The target is a small secreted protein from Leotiomyceta, or possibly one domain of it.

Target sequence: MRFFTTTVAIMAGLSASGSAFVIHTYSDEKCEKAVQKDVNIWDSSCADWIDGFKSFKIKTWGGKHQKAYFFAQGGCSSLPGAIDSGYVDSSTHDYKLGECNSYGDTSVNAVNSLAG

Starting minibinder: QIFEEFTFPGKYTEEKALEIYRELKKYFGGMSDEEYASFYLQNARIMQPLPGDPDTDEVKVKVNITPLLNQ

This is the structural model for those sequences.
């Protein structure tokens, strides 16, 4: 029995629905030790970090009414379990572009973005 | 860009998220642990159902495989 099924699709769908927002992630609390840059958190999707990150900067705002959720554990399976949430669109954002964000010593291991 | 979509049976949990990471590591193969961790983070996303959608016994993952085709 296969653990999964798979299919291949040509790009237009995800690029057309666009990135929800883009972040830079860091292994320290002060945005000094970069882990990954230009991580695009796709609309209606969850990005998982195996080792996590301790701080981040928002590089690019997401789409209208996009809301981000940040999780201390892997996967985005329970929105009430998020350690933080906030809007990441350009008009109602709860963050500041380019500013360092952290949750103390708590690592973020998953991030999602949802409309509305 | 070229995407590959995967459908995994079972409910979406923290344990399932780790299972998916490990299974796709086997599927893509040929990468060091560090290369795969970076590739997965940059290019793989677990799809979230819209609010109000029924719970399902499937987890869908989309992976941007374009970087693998440009090597």
């Amino acid at each position: 029995m296969r653990f999964f099924t798979t299919t291949v699709a040509i790009m237009a769908g995800l690029s057309a629905s666009g990135s929800a927002f883009v972040i830079h992630t860091y292994s320290d609390e002060k945005c000094e030790k970069a882990v990954q840059k230009d991580v695009n958190i796709w609309d209606s999707s969850c990005a998982d970090w195996i080792d996590g990150f301790k701080s981040f900067k928002i590089k690019t705002w997401g789409g209208k009414h996009q809301k981000a959720y940040f999780f201390a554990q892997g996967g985005c399976s329970s929105l009430p379990g998020a350690i933080d949430s906030g809007y990441v669109d350009s008009s109602t954002h709860d963050y500041k572009l380019g500013e360092c964000n952290s949750y103390g010593d708590t690592s973020v291991n998953a991030v999602n973005s949802l409309a509305g | 860009q070229i995407f590959e979509e995967f459908t995994f049976p079972g409910k979406y949990t923290e344990e399932k998220a780790l299972e998916i990471y490990r299974e796709l590591k086997k599927y893509f193969g040929g990468m060091s642990d560090e290369e795969y961790a970076s590739f997965y983070l940059q290019n793989a996303r677990i799809m979230q159902p819209l609010p109000g959608d029924p719970d399902t016994d499937e987890v869908k993952v989309k992976v941007n495989i374009t970087p693998l085709l440009n090597q």

All structures and effects on binding described here come from computation, and none has been measured.

## Variant 1: L41M

Against the target, the L41M variant is predicted to perform better than the starting design, and it becomes the working design. On the binder's second helix, Leu41 lies against target Gln36, Val39 and Trp49. Methionine keeps Gln36 and Trp49 but trades Val39 for Asp48. Nearby, binder Tyr12 leaves target Cys76 and Ser77 and hydrogen bonds to Asp48. An unbranched side chain may settle more easily here, though the gain could also come from these wider adjustments.

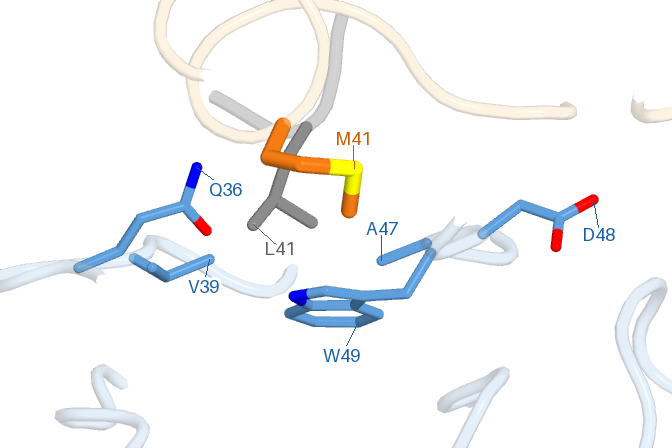
L41M beside target Gln36, Val39, Asp48 and Trp49, with the old side chain in gray, the new one in orange and target residues in blue. Throughout, dashed lines are the polar contacts of just the one model drawn; the text counts only contacts that most of the models share.

## Variant 2: F8Y

In this binder, F8Y sharply reduces predicted binding. Phe8, on the binder's first strand, rests against target Phe4, whereas the tyrosine variant has no reliable bound structure. The only addition is a hydroxyl, which suggests that the site has little room for extra length or polarity. Phe8 stays.

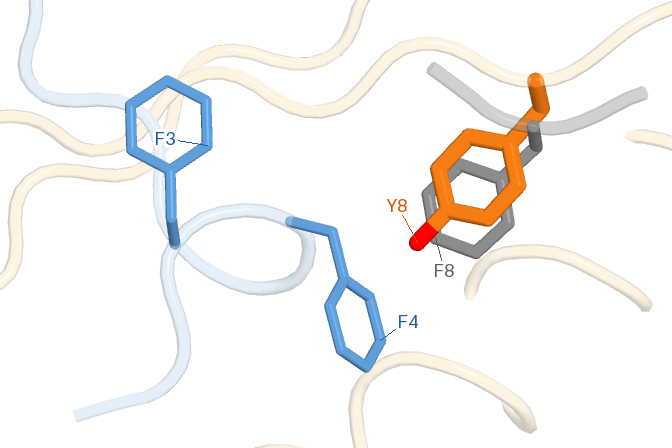
F8Y with target Phe3 and Phe4.

## Variant 3: M41N

Modeling suggests that, upon M41N, the binder retains its affinity for the target. Asparagine still reaches target Gln36 and Trp49, and it hydrogen bonds to Trp49 and the backbone of Asp48. Binder Tyr12 returns to target Cys76 and Ser77. Since a short amide does about as well as methionine, position 41 seems not to need hydrophobic bulk. The working design keeps Met41.

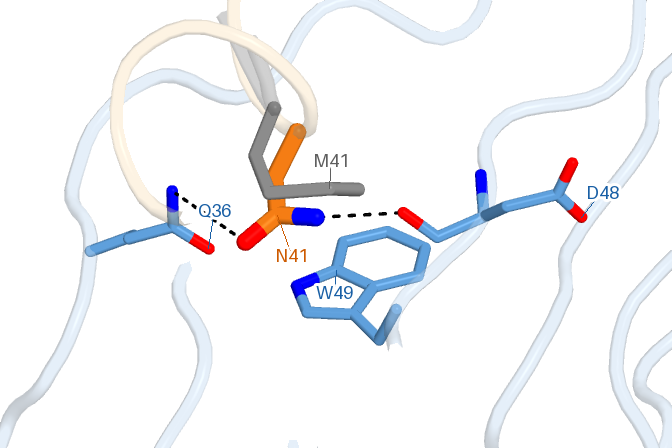
M41N with target Gln36, Asp48 and Trp49.

## Variant 4: E5R

The E5R variant is predicted to perform far worse than the working design and is dropped. Binder Glu5 uses its backbone to hydrogen bond with target Thr6 and Thr7, helping pair the first strand with the target. With arginine, the complex cannot be placed with confidence. The charge is reversed, but arginine could make the same backbone bonds, so the contacts do not explain the loss.

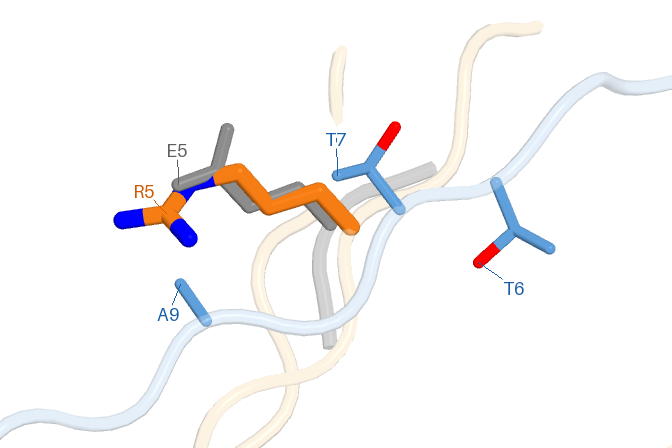
E5R laid onto the earlier design's pose, with target Thr6, Thr7 and Ala9.

## Variant 5: Q42K

Here Q42K greatly weakens predicted binding, so Gln42 is kept. From the binder's second helix, the glutamine hydrogen bonds to the backbone of target Lys37 and leans on Val39. Lysine only grazes target residues 36 to 38, and binder Leu18 and Pro51 also lose contacts. A neutral amide probably suits this loop better than a longer, positive side chain beside Lys37.

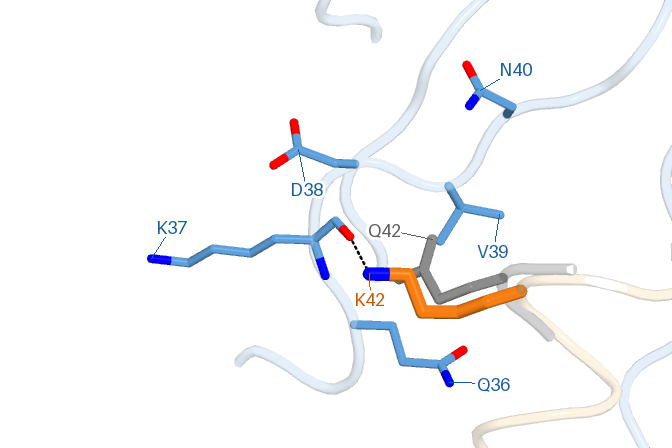
Q42K with target Gln36, Lys37, Asp38 and Val39.

## Variant 6: L24I and L50E

With L24I and L50E together, the binder's modeled affinity is about the same, and neither is adopted from this variant. Position 24, in the binder's first helix, has no consistent target contact as either residue. In the loop after the second strand, Leu50 touches target Ser44 and Ser45. Glutamate hydrogen bonds to Ser44 and the backbone of Ala115, and lies along Leu114. However, binder Glu14, Leu18 and Glu23 lose contacts, which may offset the new bonds.

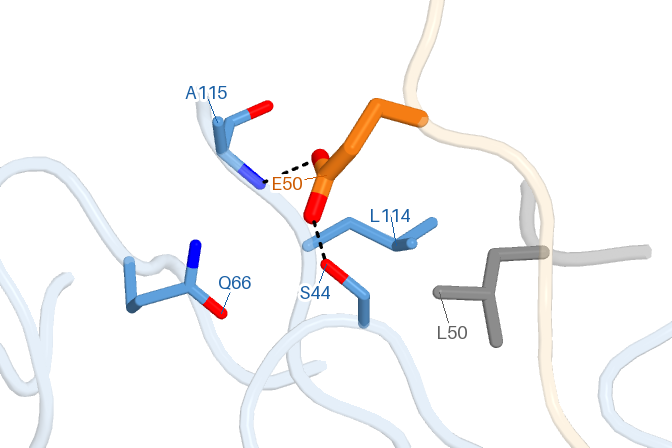
L50E with target Ser44, Leu114 and Ala115, the old binder laid onto the new pose.

## Variant 7: E5Y

Against the target, E5Y is expected to fare far worse than the working design, which keeps Glu5. No dependable complex emerges to compare with glutamate's backbone bonds to target Thr6 and Thr7. Tyrosine is neutral and generally comfortable in strands, so charge reversal cannot be the whole story at this position. Something about glutamate seems to matter beyond its visible contacts.

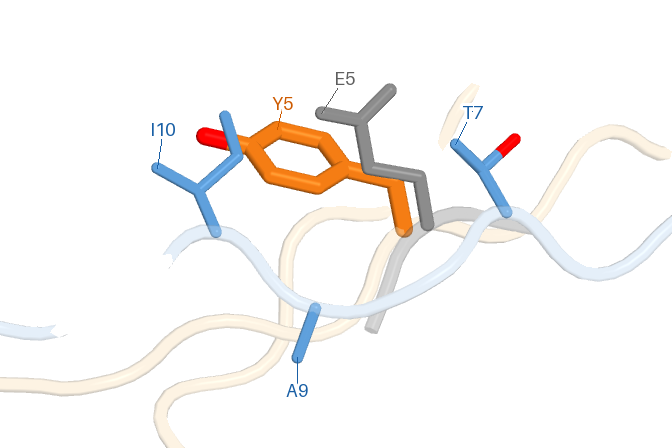
E5Y with target Thr7, Ala9 and Ile10.

## Variant 8: F8V

F8V cuts predicted binding substantially and is set aside. Valine touches target Phe3 in place of Phe4, while binder Tyr27 loses target Arg2 and Leu18 loses Ile50. Binder Gln48 gains contacts at target Ser44 and Ser45, evidently without making up the difference. Taken with the tyrosine result, this suggests that position 8 needs both the reach of a ring and a nonpolar tip.

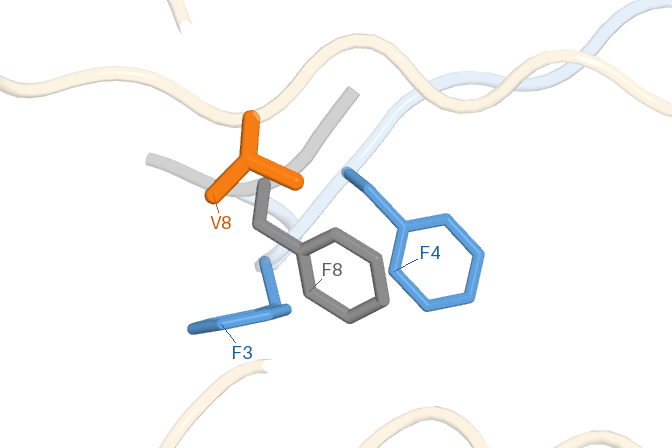
F8V with target Phe3 and Phe4.

## Variant 9: E5D and P51L

Upon E5D and P51L, the binder is predicted to lose much of its affinity, and both are discarded. Aspartate keeps the charge of Glu5 on a shorter side chain. Leucine replaces a loop proline that nestles against target Cys76, Ser77, Ser78, Leu79 and Asn112. The variant has no trustworthy binding geometry, and either replacement could be responsible.

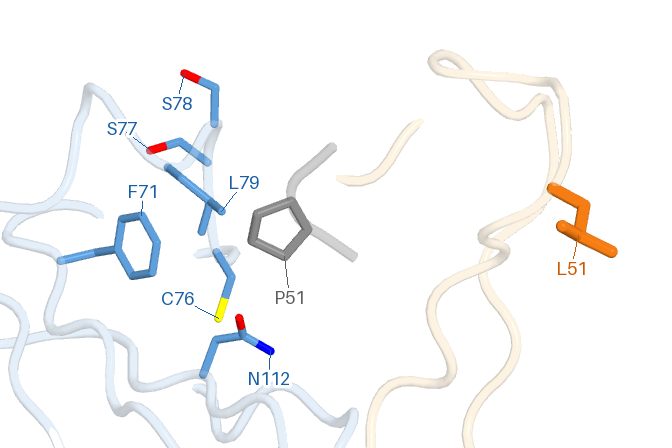
P51L laid onto the earlier design's pose, with target Cys76 to Leu79 and Asn112.

## Variant 10: E4D and Y12H

The variant carrying E4D and Y12H is predicted to perform worse than the working design and is not kept. Binder Glu4 hydrogen bonds to target Thr6 and touches Val8, but the shorter aspartate holds neither. Neighboring binder Phe3 and Glu5 also lose backbone bonds. Histidine at loop position 12 preserves tyrosine's contacts with target Asp48 and Gly75 and adds Cys46. The loosened strand makes E4D the likelier cause, although this pair cannot establish that.

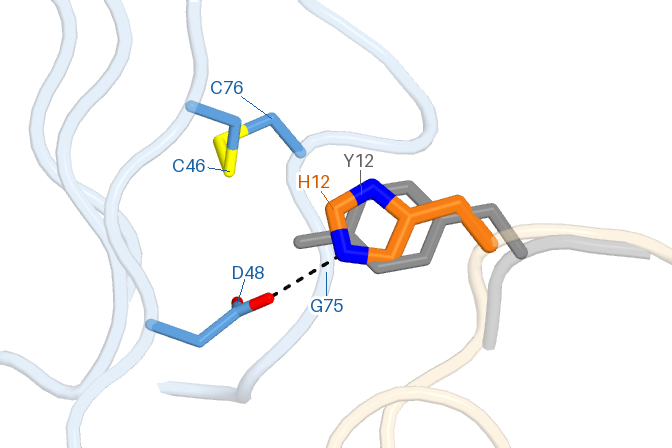
Y12H with target Cys46, Asp48 and Gly75, the old binder laid onto the new pose.

## Variant 11: P51S

In this binder, P51S greatly lowers predicted binding, and Pro51 remains. Proline's fit against target residues 76 to 79 and Asn112 gives way to an uncertain bound structure. This time the loss belongs to position 51 alone. Proline both restrains the backbone and offers a compact nonpolar surface, and serine plausibly gives up both advantages.

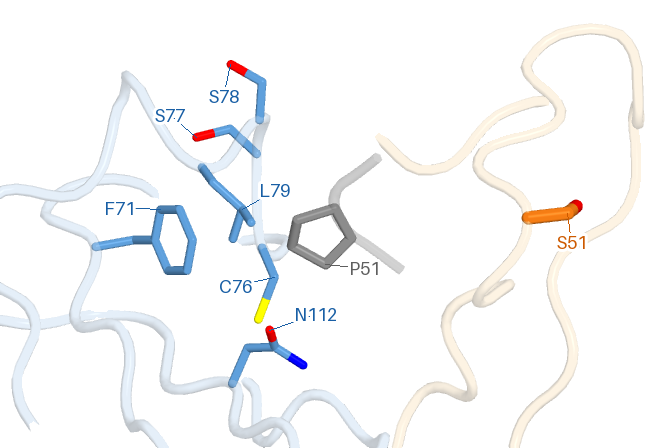
P51S laid onto the earlier design's pose, with target Cys76 to Leu79 and Asn112.

## Variant 12: E5M and L18D

Modeling suggests a large loss of affinity upon E5M and L18D, so neither goes forward. The strand pairing at binder Glu5 and the contact of first-helix Leu18 with target Ile50 can no longer be located reliably. Aspartate is a poor partner for isoleucine and a weak helix former, but every replacement of Glu5 so far has also come with a large loss. The two effects cannot be separated.

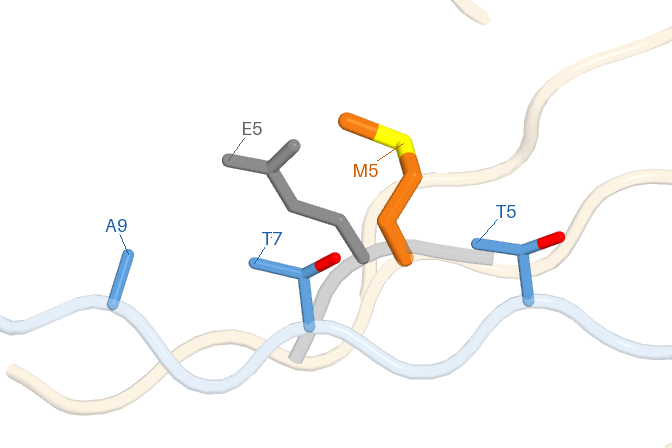
E5M with target Thr5, Thr7 and Ala9.

## Variant 13: R45H

Against the target, R45H is predicted to do far worse than the working design and is rejected. On the binder's second strand, Arg45 stretches across target Trp42, Ser45 and Ala47 and hydrogen bonds to the backbone of Asn40. Histidine yields no convincing complex. Being shorter and mostly uncharged, it probably cannot both cover that surface and reach the backbone.

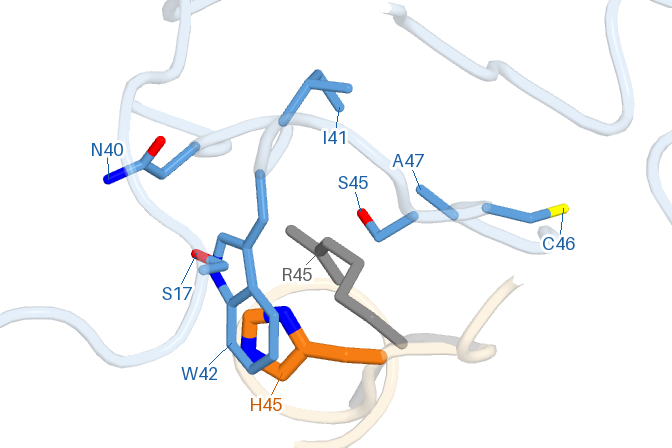
R45H laid onto the earlier design's pose, with target Asn40, Trp42, Ser45 and Ala47.

## Variant 14: R45Y

R45Y also reduces predicted binding steeply, leaving Arg45 in place. Tyrosine is longer than histidine and can donate a hydrogen bond, yet the docking is again unresolved. With both rings faring poorly, the site between target Asn40 and Trp42 appears to prefer arginine's flexible chain and charged, hydrogen-bonding tip.

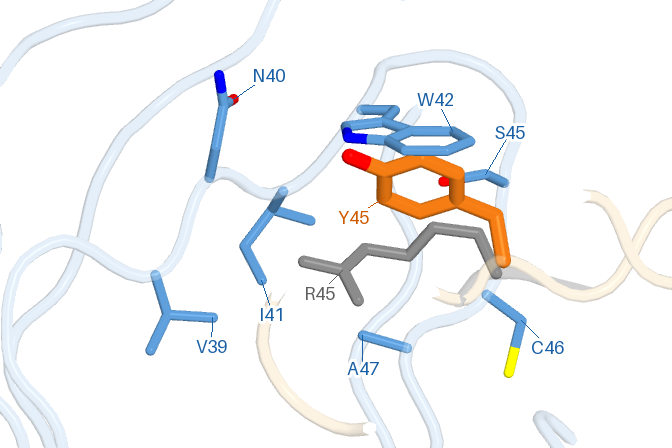
R45Y laid onto the earlier design's pose, with target Asn40, Trp42, Ser45 and Ala47.

## Variant 15: E19D and Y27F

With E19D and Y27F, both in its first helix, the binder loses predicted affinity, and the working design stands. Glu19 only brushes target Phe3, and aspartate has no lasting contact. Tyr27 lies against target Arg2 and Phe4, while phenylalanine keeps only Phe4. Binder Glu14 also loses its bond to target Gly74. The missing hydroxyl may matter, but so may aspartate's lower preference for helices.

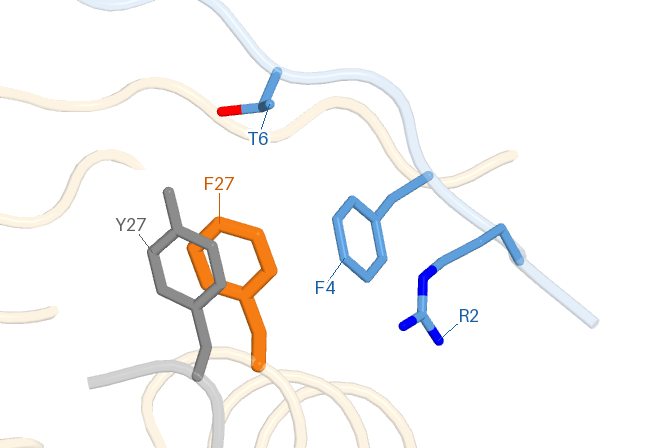
Y27F with target Arg2, Phe4 and Thr6.

## Variant 16: Y27L

The Y27L variant is expected to perform far worse than the working design, so Tyr27 stays. Leucine holds neither target Arg2 nor Phe4. The binder's first strand suffers too: Glu4 and Glu5 lose hydrogen bonds to target Thr6, and Phe6 loses target Phe4. An aromatic ring at position 27 may help hold this segment of the target against the strand, consistent with the milder loss in the phenylalanine variant.

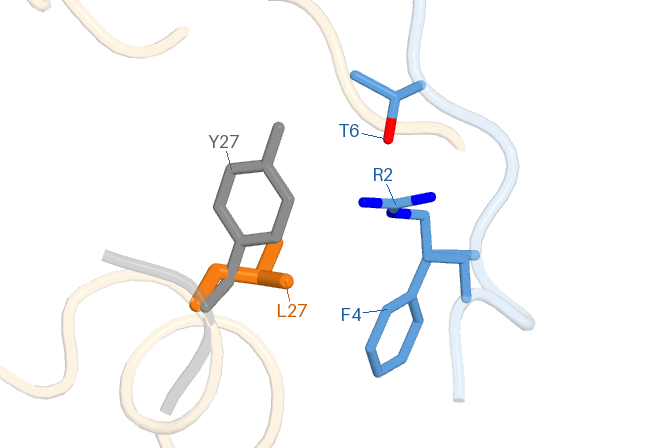
Y27L with target Arg2, Phe4 and Thr6.

## Variant 17: M41A and L50E

Together, M41A and L50E strongly boost predicted binding, and both enter the working design. Alanine keeps only the contact with target Trp49, and binder Tyr12 moves from target Asp48 back to Cys76 and Ser77. Glu50 again hydrogen bonds to target Ser44 and the Ala115 backbone and lies against Leu114.

The same glutamate contacts brought no net gain alongside L24I, so they may not be sufficient. A smaller residue at 41 could let the binder seat more closely, or L24I could have masked a benefit. Neither replacement is tested alone, so the credit belongs to the pair.

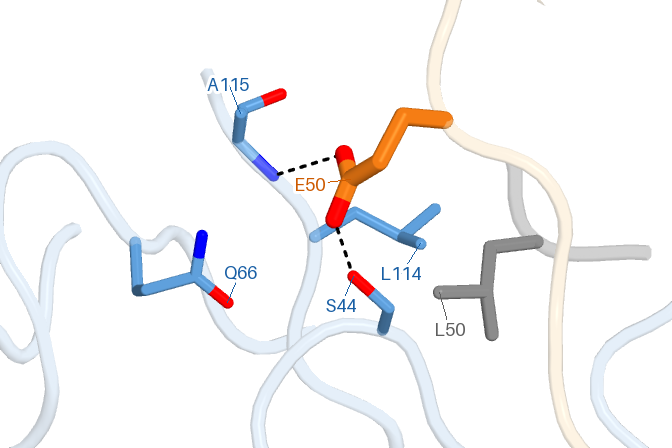
L50E with target Ser44, Leu114 and Ala115, the old binder laid onto the new pose.

## Variant 18: Q48Y and G52D

Upon Q48Y and G52D, the binder's modeled affinity falls, and both are left out. In the binder's loop, tyrosine preserves Gln48's hydrogen bonds to target Ser44, Cys76 and Asn112, and spreads over Ser44 and Ser45. Position 52 makes no regular contact as either residue. However, binder Glu50 loses target Ser44, and Gln42 loses its bond to target Gln36. The ring may crowd Glu50, or replacing glycine may strain the loop.

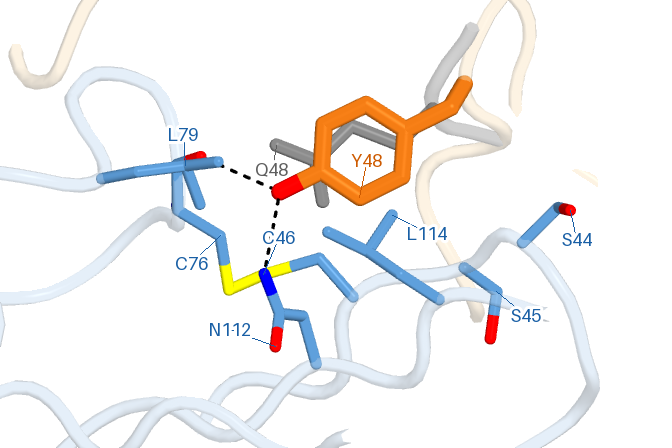
Q48Y with target Ser44, Ser45, Cys76, Asn112 and Leu114.

## Variant 19: E4Q

Against the target, E4Q is predicted to perform on par with the working design, which keeps Glu4. Glutamine makes the same hydrogen bond to target Thr6 and the same contact with Val8. Since the shorter aspartate lost both, reach and hydrogen bonding seem more important here than charge.

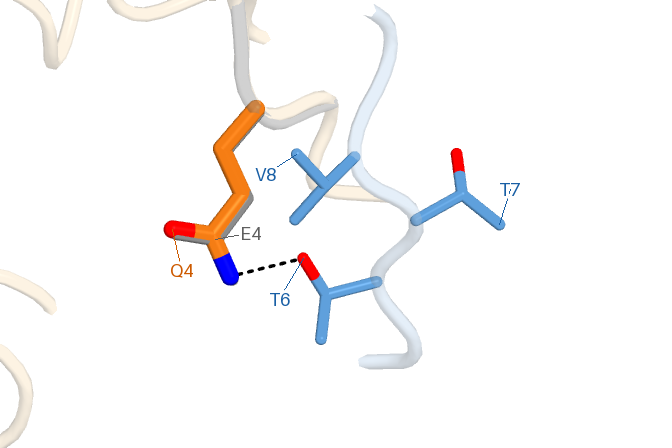
E4Q with target Thr6, Val8 and Thr7.

## The resulting design

The best design overall is variant 17, which differs from the start by L41A and L50E. It is predicted to bind far better than the starting design, with a confidently modeled interface.

Final sequence: QIFEEFTFPGKYTEEKALEIYRELKKYFGGMSDEEYASFYAQNARIMQPEPGDPDTDEVKVKVNITPLLNQ

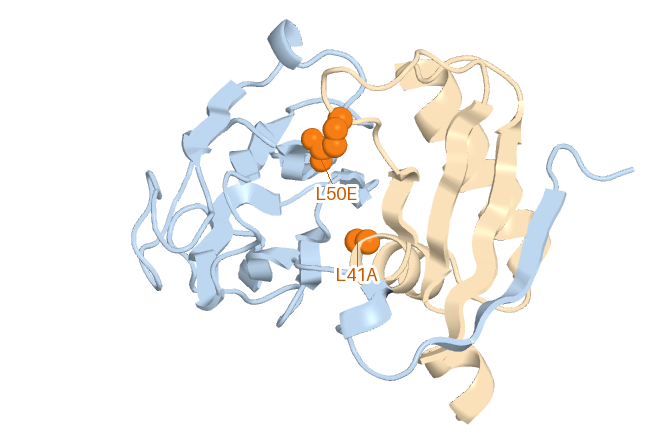
The final complex, with the target in pale blue, the binder in pale orange and the side chains that differ from the start as orange spheres.

## What this target wants

The predictions favor a binder that pairs backbones with the target in two places: binder residues 1 to 7 along target Thr5 to Met11, and binder Ile46 and Gln48 against target Cys46 and Ser44. Around target Phe4 they favor aromatic side chains, particularly binder Phe8 and Tyr27. Binder position 4 accepts glutamate or glutamine, both long enough to reach target Thr6. Position 5 is best left as glutamate, for reasons the contacts do not reveal.

Near target Trp42, the models prefer binder Arg45, flanked by Phe3, Met47 and Lys62, with a neutral Gln42 bonding to the target's loop at residues 36 to 38. Position 41 tolerates varied chemistry, and the best combination pairs a small Ala41 against target Trp49 with Glu50 reaching target Ser44 and Ala115. Binder Gln48 and Pro51 are worth keeping, although the proline is not among the steady contacts of the final model.

The predictions argue against rings at binder position 45, lysine at 42, serine at 51, a hydroxyl at 8, and small aliphatic residues in place of the rings at 8 or 27. Aspartate at 4, 5, 18, 19 or 52 also calls for caution, though each was tried only alongside another replacement.